Researcher: The target is a DUF3795 domain-containing protein from Bacteria, and the binder is an 86-residue minibinder.
Target sequence: MDYREAVQDLAPCGLDCSRCADHERGEIKQLSQRLRQLLGNYGRLAQIKAAEKPAFEHYAHFREILSLFADGPSCGGCRSAQVKCPISCLAKTCHKEKKVDFCFQCGEYPCTEQFKDLRGLRKRWQENNDAMKETGVAAFHLEQKKRPRY
Starting binder, the first reference: SEIELFKEGEELLEELLKEGIIDPEEIYEKLVKVMQKSDSEDADFFILQAKRILKENPPKDEEELEKVVKLLQRILRRMVEFMKNQ

Here is the predicted structure of the unmutated complex.
Amino acid sequence: MDYREAVQDLAPCGLDCSRCADHERGEIKQLSQRLRQLLGNYGRLAQIKAAEKPAFEHYAHFREILSLFADGPSCGGCRSAQVKCPISCLAKTCHKEKKVDFCFQCGEYPCTEQFKDLRGLRKRWQENNDAMKETGVAAFHLEQKKRPRY
Amino acid sequence: SEIELFKEGEELLEELLKEGIIDPEEIYEKLVKVMQKSDSEDADFFILQAKRILKENPPKDEEELEKVVKLLQRILRRMVEFMKNQ
């Protein structure tokens, strides 16, 4: 259960697609859609409340941002046919070619081309894959979920 | 510092505009050389945005180059302002 759940949630590179803001079934998108529905026409009340609480002056921008999350790209994750992530990543396709679930399971890991121009992402990629290799994928996944995605 | 690095990126972009360098690949490679002095994910996200913007809006003349340069500089300035307000 835990290993297979981790494969469903984590990209082959180790990033957590399941908690990404753009994930089609992710909580950020679902909660944004639900909150927008619950708030309805609250903008009228926000105008009234702004007289005493200036933060409400920005309600229209808040609503706009909420809609950007709710209606934004709908990504199926890096293992799916519906990848909407802007990150340039070889693992989106090569995991199928190499028949591995994660980059650390590939005989060429850590390959030179993965994130070569993106030093921060390459650093996190190696940290994540080395941790998965050392502690196990399920343990890594559980530990990651204790922290915010962002 | 990360702030100094992003300001260096702004200065590079100004120099590219003054020199009339419009080749998207040359602009990208020069930006990467500056931004790769950091191993931060903030620098990575700028590199990714720069790549997307240059691919979607390859400049064909100096007027288009100025628009792209100003957009990239605005992104760097917003990142600097965010870091200053932390």
Every structure and every binding effect discussed here is computed, not measured. The first variant carries two mutations, Asp39 to Leu in the loop before the binder's helix 3 and Ile47 to Tyr within that helix. One swaps a negative charge for a greasy side chain, the other a greasy side chain for a larger aromatic one. How does it do?

Modeller: It ranks far lower, so the reference stays. In the reference, Asp39 packs against target Arg119, forms a salt bridge with target Lys123 and shares a backbone-to-backbone hydrogen bond with target Gly120. Leu39 keeps only the packing on Arg119. Tyr47 still packs on target Leu118, as Ile47 does. Losing the charge pairing may contribute, but the two mutations came together, so neither can be blamed alone.

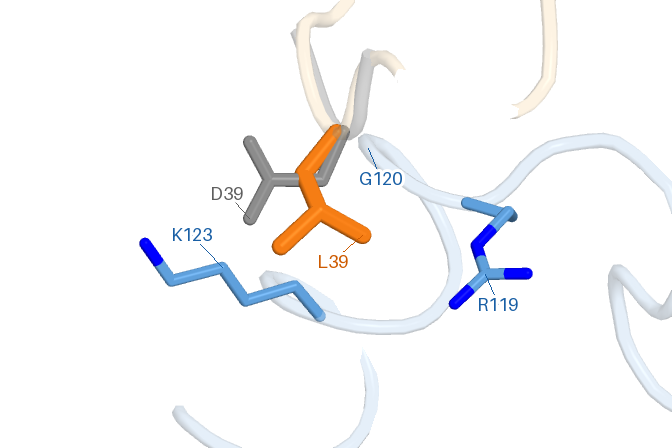
Asp39 to Leu, with the old side chain in gray, the new one in orange and target residues Arg119, Gly120 and Lys123 in blue. Only one of the repeated predictions is pictured each time, with dashes for its possible hydrogen bonds; the text goes by what most predictions agree on, which may be fewer bonds.

Researcher: Next is Asp44 to Glu, in the middle of helix 3. The negative charge stays, but the side chain grows by one carbon. What happens?

Modeller: The variant scores far below the reference, which is kept. Asp44 packs on target Leu118, Gly120 and Leu121, and its side chain hydrogen-bonds to the backbone of Arg119, Gly120 and Leu121. For Glu44 the model gives no placement reliable enough to read contacts from. A likely reason is size: the longer acid may not fit where the shorter one does.

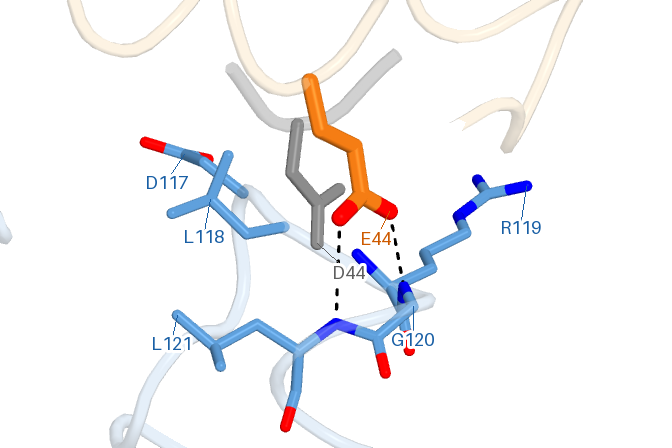
Asp44 to Glu, with target residues Asp117, Leu118, Arg119, Gly120 and Leu121.

Researcher: Back to the loop, with Asp39 to Gly on its own. This removes the side chain altogether.

Modeller: Predicted binding is essentially unchanged, and the reference stays. Gly39 gives up the packing on Arg119 and the salt bridge with Lys123 but keeps the backbone hydrogen bond with Gly120. Elsewhere, binder Gln36 gains a hydrogen bond to Arg119, which may offset part of the loss. The Lys123 salt bridge therefore looks dispensable, and its loss alone is unlikely to explain the first variant's large drop.

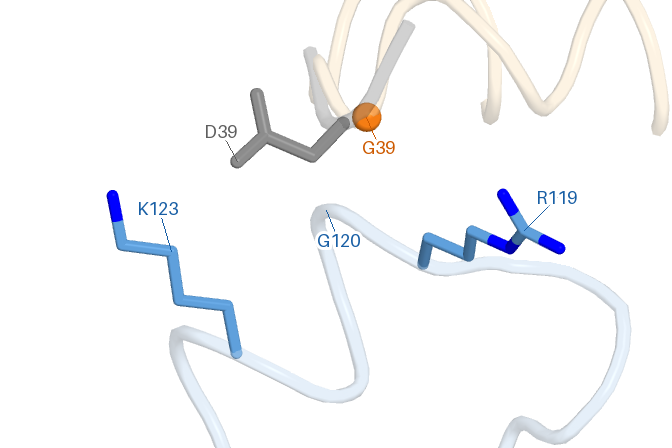
Asp39 to Gly, with target residues Arg119, Gly120 and Lys123.

Researcher: What about Glu41 to Arg, near the start of helix 3? That reverses the charge.

Modeller: It is predicted to weaken binding, so the reference holds. Glu41 packs on target Gly120 and forms a salt bridge with target Arg124. Arg41 instead brings a positive charge close to Arg124, and repulsion between like charges is the probable cause. A new hydrogen bond from binder Tyr28 to target Asp117 does not rescue the variant.

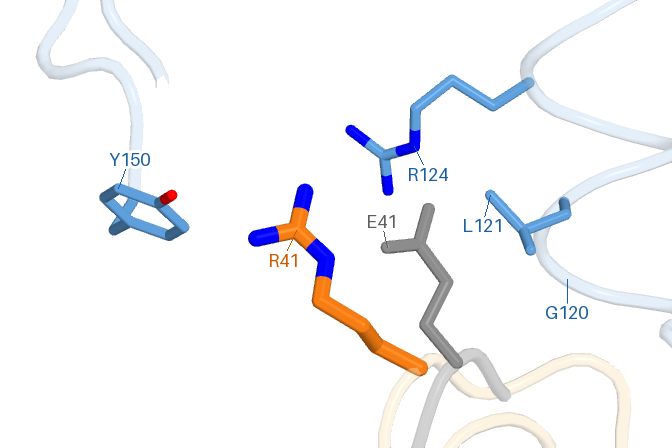
Glu41 to Arg, with target residues Gly120, Leu121, Arg124 and Tyr150.

Researcher: The following variant puts two aromatics on helix 2: Val32 to Tyr and Gln36 to Trp.

Modeller: This one ranks lower, and the reference is unchanged. Val32 only packs on Asp117, whereas Tyr32 also hydrogen-bonds to that residue's side chain and backbone. Gln36 packs on Asp117 and Arg119, and its side chain hydrogen-bonds to the backbone of Lys116 and Asp117. Trp36 keeps the packing but loses those side-chain bonds; the hydrogen bond from the binder's own backbone at position 36 to Arg119 survives. Binder Ile47 also stops packing on Leu118. The lost polar contacts may outweigh the new ones, though the pair cannot be separated.

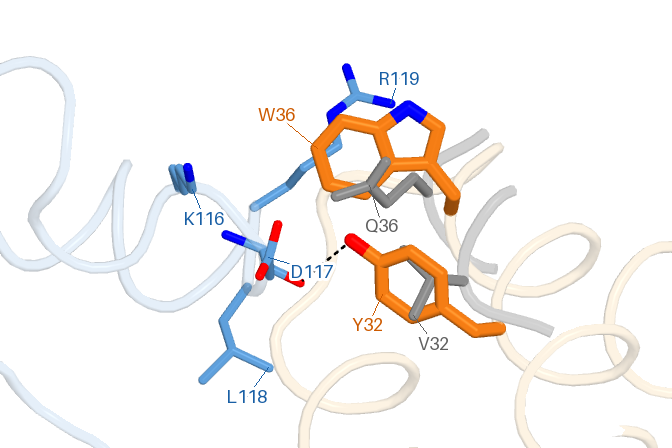
Val32 to Tyr and Gln36 to Trp, with target residues Lys116, Asp117, Leu118 and Arg119.

Researcher: Lys37 to Asn is next, at the end of helix 2. It removes a positive charge.

Modeller: The variant scores level with the reference, which stays in place. Lys37 makes only marginal contact with Arg119, and Asn37 has no lasting contact at all, so little is lost directly. Nearby, Asp39 trades its packing on Arg119 and its backbone bond with Gly120 for a salt bridge with Arg119 and packing on Lys123. That loop seems able to swap one set of contacts for another at no predicted cost.

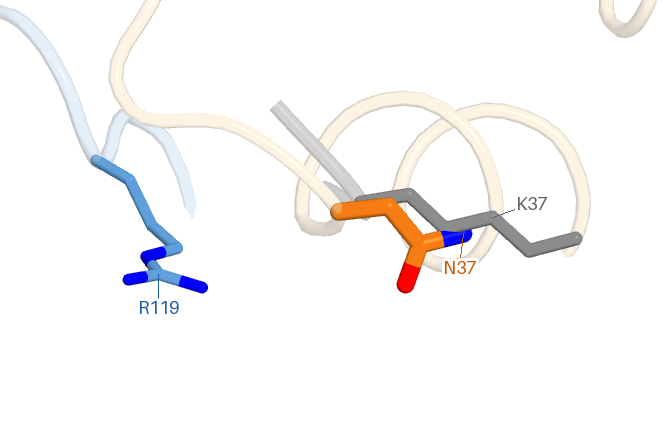
Lys37 to Asn, with target residue Arg119.

Researcher: Now Glu41 to Gly, which leaves no side chain facing Arg124.

Modeller: Binding is predicted to weaken, and the reference is retained. Gly41 has no steady contact with the target, so both the packing on Gly120 and the salt bridge with Arg124 disappear. With no new positive charge to blame here, the missing side chain is the simplest explanation. Position 41 appears to contribute something of its own.

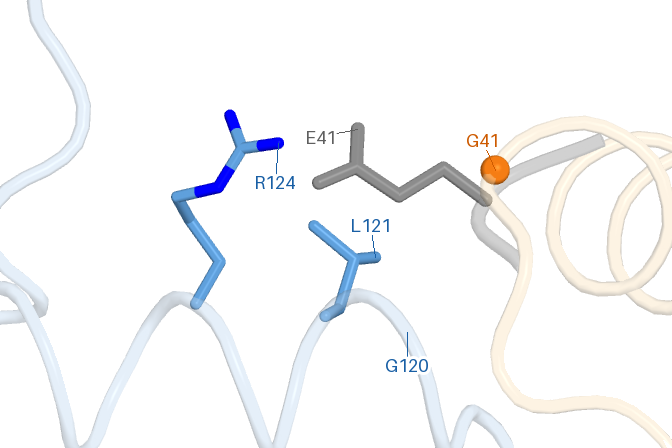
Glu41 to Gly, with target residues Gly120, Leu121 and Arg124.

Researcher: Consider Tyr28 to Lys, on helix 2. A positive charge near Asp117 could, in principle, form a salt bridge.

Modeller: No real change is predicted, so the reference carries on. Tyr28 has only a slight contact with Asp117, and Lys28 settles into no steady contact, so the possible salt bridge does not appear. Since little was there to lose, a flat result is unsurprising.

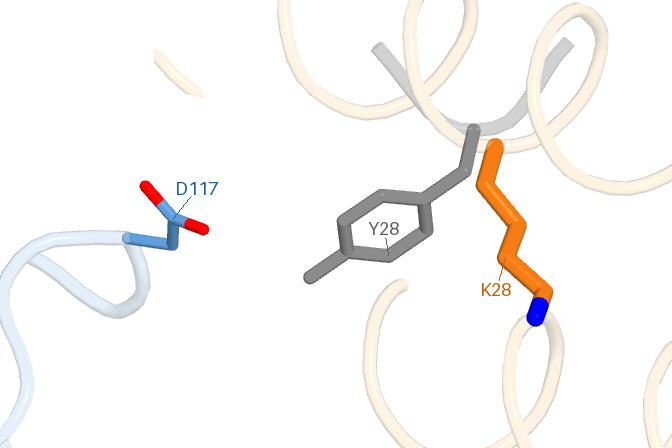
Tyr28 to Lys, with target residue Asp117.

Researcher: Position 36 comes up again, this time as Gln36 to Lys.

Modeller: It ranks about equal to the reference, which remains. Lys36 loses the side-chain hydrogen bonds to the backbone of Lys116 and Asp117, but gains a salt bridge with Asp117. The binder's backbone bond to Arg119 persists. One attraction plausibly pays for the other, since Lys and Asp carry opposite charges.

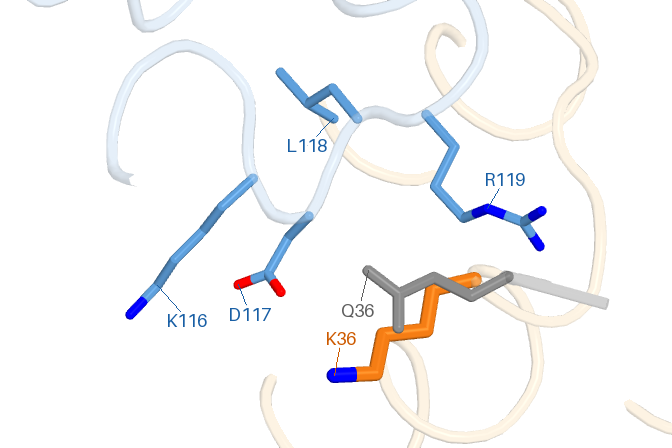
Gln36 to Lys, with target residues Lys116, Asp117, Leu118 and Arg119.

Researcher: Then Asp44 to Asn. The size is nearly the same, but the charge is gone.

Modeller: It falls far below the reference, which is kept. As with Glu44, the model offers no trustworthy placement for Asn44, so its contacts cannot be compared. Read together, the two variants suggest that position 44 needs both the negative charge and the short length of Asp.

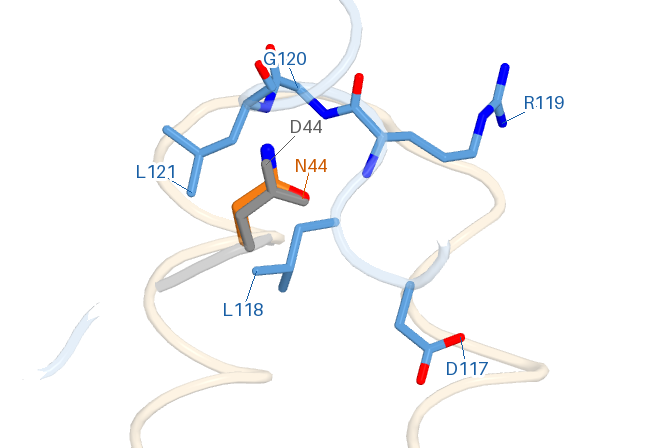
Asp44 to Asn, laid onto the earlier design's pose, with target residues Asp117, Leu118, Arg119, Gly120 and Leu121.

Researcher: Two mutations on helix 3 follow: Glu41 to Lys and Leu48 to Met.

Modeller: The pair ranks far lower, leaving the reference as it was. Lys41 packs on Arg124 in place of the salt bridge, putting two positive charges together, much as Arg41 does. Met48 keeps Leu48's packing on target Ile87 and Leu118 and adds Leu121. The charge clash is a reasonable suspect, but how much Met48 contributes is unknown.

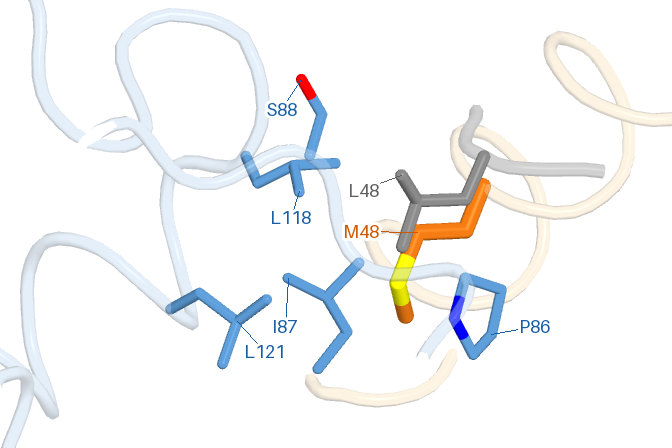
Leu48 to Met, from the variant that also has Glu41 to Lys, with target residues Pro86, Ile87, Ser88, Leu118 and Leu121.

Researcher: Another pair: Gln36 to Met and Leu48 to His. One position turns greasy while the other turns polar.

Modeller: This variant scores far below the reference, so nothing is carried forward. Neither new side chain gets a dependable placement. A polar His may suit the greasy surroundings of Ile87 and Leu118 poorly, and Met36 cannot make the polar side-chain contacts of Gln36. Which matters more is unresolved.

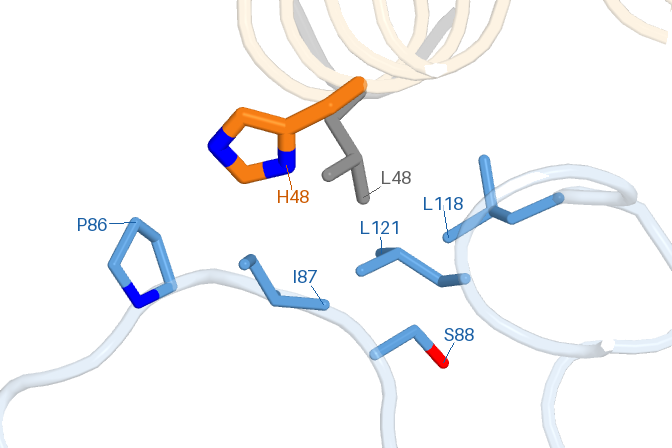
Leu48 to His, from the variant that also has Gln36 to Met, with target residues Pro86, Ile87, Ser88, Leu118 and Leu121.

Researcher: Position 48 once more, now Leu48 to Ile alone. The side chain keeps its size and greasy character but changes shape.

Modeller: It is predicted to strengthen binding and becomes the new reference. Ile48 retains the packing on Ile87 and Leu118 and adds Pro86, so a fuller greasy contact is the likely benefit. Tyr28 also gains a hydrogen bond to Asp117. Asp44 stops packing on Leu121, evidently without a net penalty.

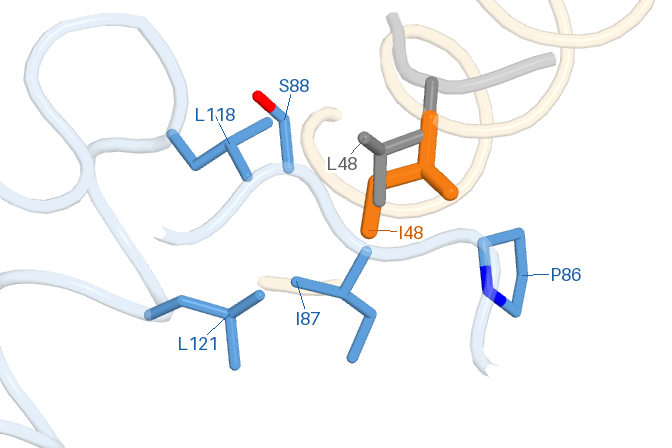
Leu48 to Ile, with target residues Pro86, Ile87, Ser88, Leu118 and Leu121.

Researcher: On the Ile48 reference, the next variant combines Tyr28 to Leu with Asp44 to Glu.

Modeller: It ranks far lower, and the Ile48 reference stands. Leu28 could not make Tyr28's hydrogen bond to Asp117, but neither new residue is placed reliably. Glu44 alone had a similarly large effect on the earlier reference, so it may account for much of this drop; Leu28's share remains open.

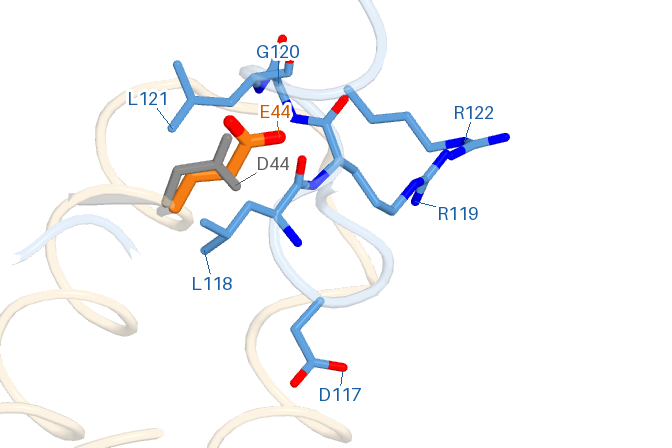
Asp44 to Glu, from the variant that also has Tyr28 to Leu, laid onto the earlier design's pose, with target residues Asp117, Leu118, Arg119, Gly120, Leu121 and Arg122.

Researcher: And Glu41 to Met? It drops the charge but keeps a long side chain.

Modeller: The prediction barely moves, and the reference is not replaced. Met41 loses the salt bridge with Arg124 but packs on Gly120, Leu121 and Arg124. Packing seems able to stand in for the charge pairing, which fits with Gly41, lacking both, doing worse.

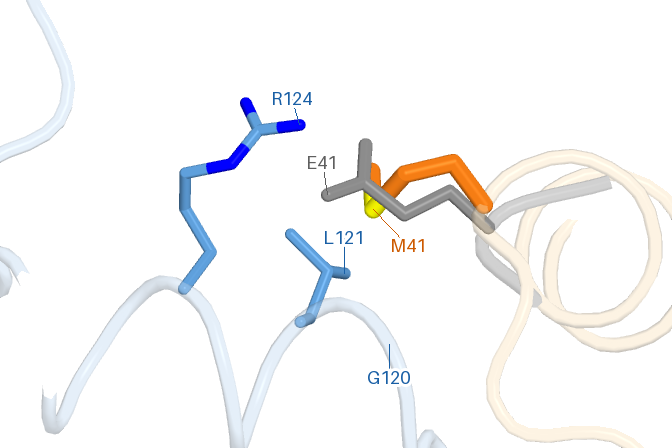
Glu41 to Met, with target residues Gly120, Leu121 and Arg124.

Researcher: The next variant joins Gln36 to Asn with Arg78 to His, the latter on helix 4.

Modeller: It scores above the reference and replaces it. Asn36 is shorter but still polar: its side chain hydrogen-bonds to the backbone of Asp117 and packs on Arg119, while the binder's backbone bond to Arg119 remains. The side-chain bond to Lys116 and the packing on Asp117 are gone. Position 78 has no steady target contact before or after. The contacts do not explain the gain, and the credit cannot be divided.

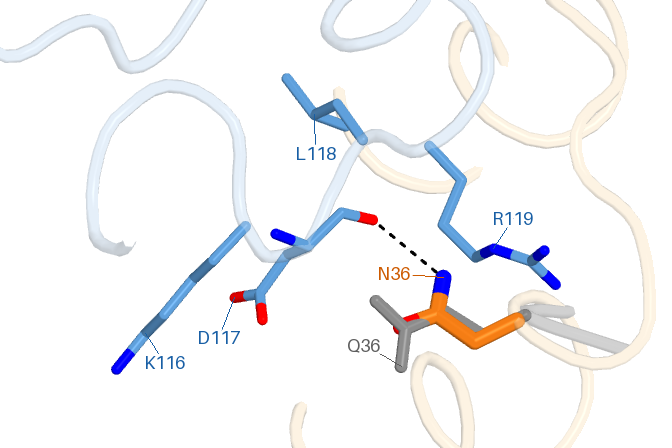
Gln36 to Asn, with target residues Lys116, Asp117, Leu118 and Arg119.

Researcher: Which design is the best overall, and how does it compare with the start?

Modeller: It is the current reference, carrying Leu48 to Ile, Gln36 to Asn and Arg78 to His. It ranks far higher than the starting design, and its interface is predicted with confidence.
Final binder: SEIELFKEGEELLEELLKEGIIDPEEIYEKLVKVMNKSDSEDADFFIIQAKRILKENPPKDEEELEKVVKLLQRILRHMVEFMKNQ

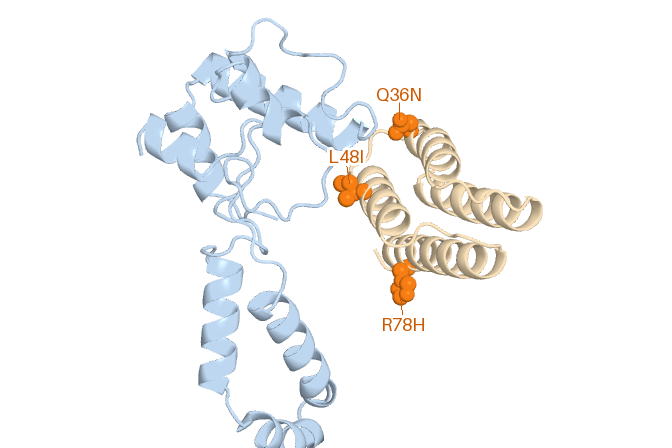
The whole final complex, with the target in pale blue, the binder in pale orange and the side chains that differ from the start as orange spheres.

Researcher: What does this target want from a binder?

Modeller: The predictions favor a binder that covers two target stretches, Lys116 to Arg124 and Pro86 to Ser88. Asp44 is the clearest requirement: neither Glu nor Asn substitutes for it. Position 48 favors a greasy side chain, with Ile best supported; His and Met appear only in poor pairs, so their own effects are uncertain.

At position 41, Glu or Met serves, while Gly and Arg weaken predicted binding. Avoiding positive charge beside Arg124 is sensible. Position 36 accepts Gln or Lys, and Asn occurs in the best design; the variants with Trp and Met there do worse, but each has a second mutation.

Position 39 tolerates Gly, so its side chain seems optional, though Leu there is unproven. Position 28 tolerates Lys, and position 37 tolerates Asn. Val32 packs on Asp117 and Ile47 on Leu118, but both were changed only in pairs, so keeping them is the cautious choice. Lys51 hydrogen-bonds to Ser88 in the final model, and its importance is untested.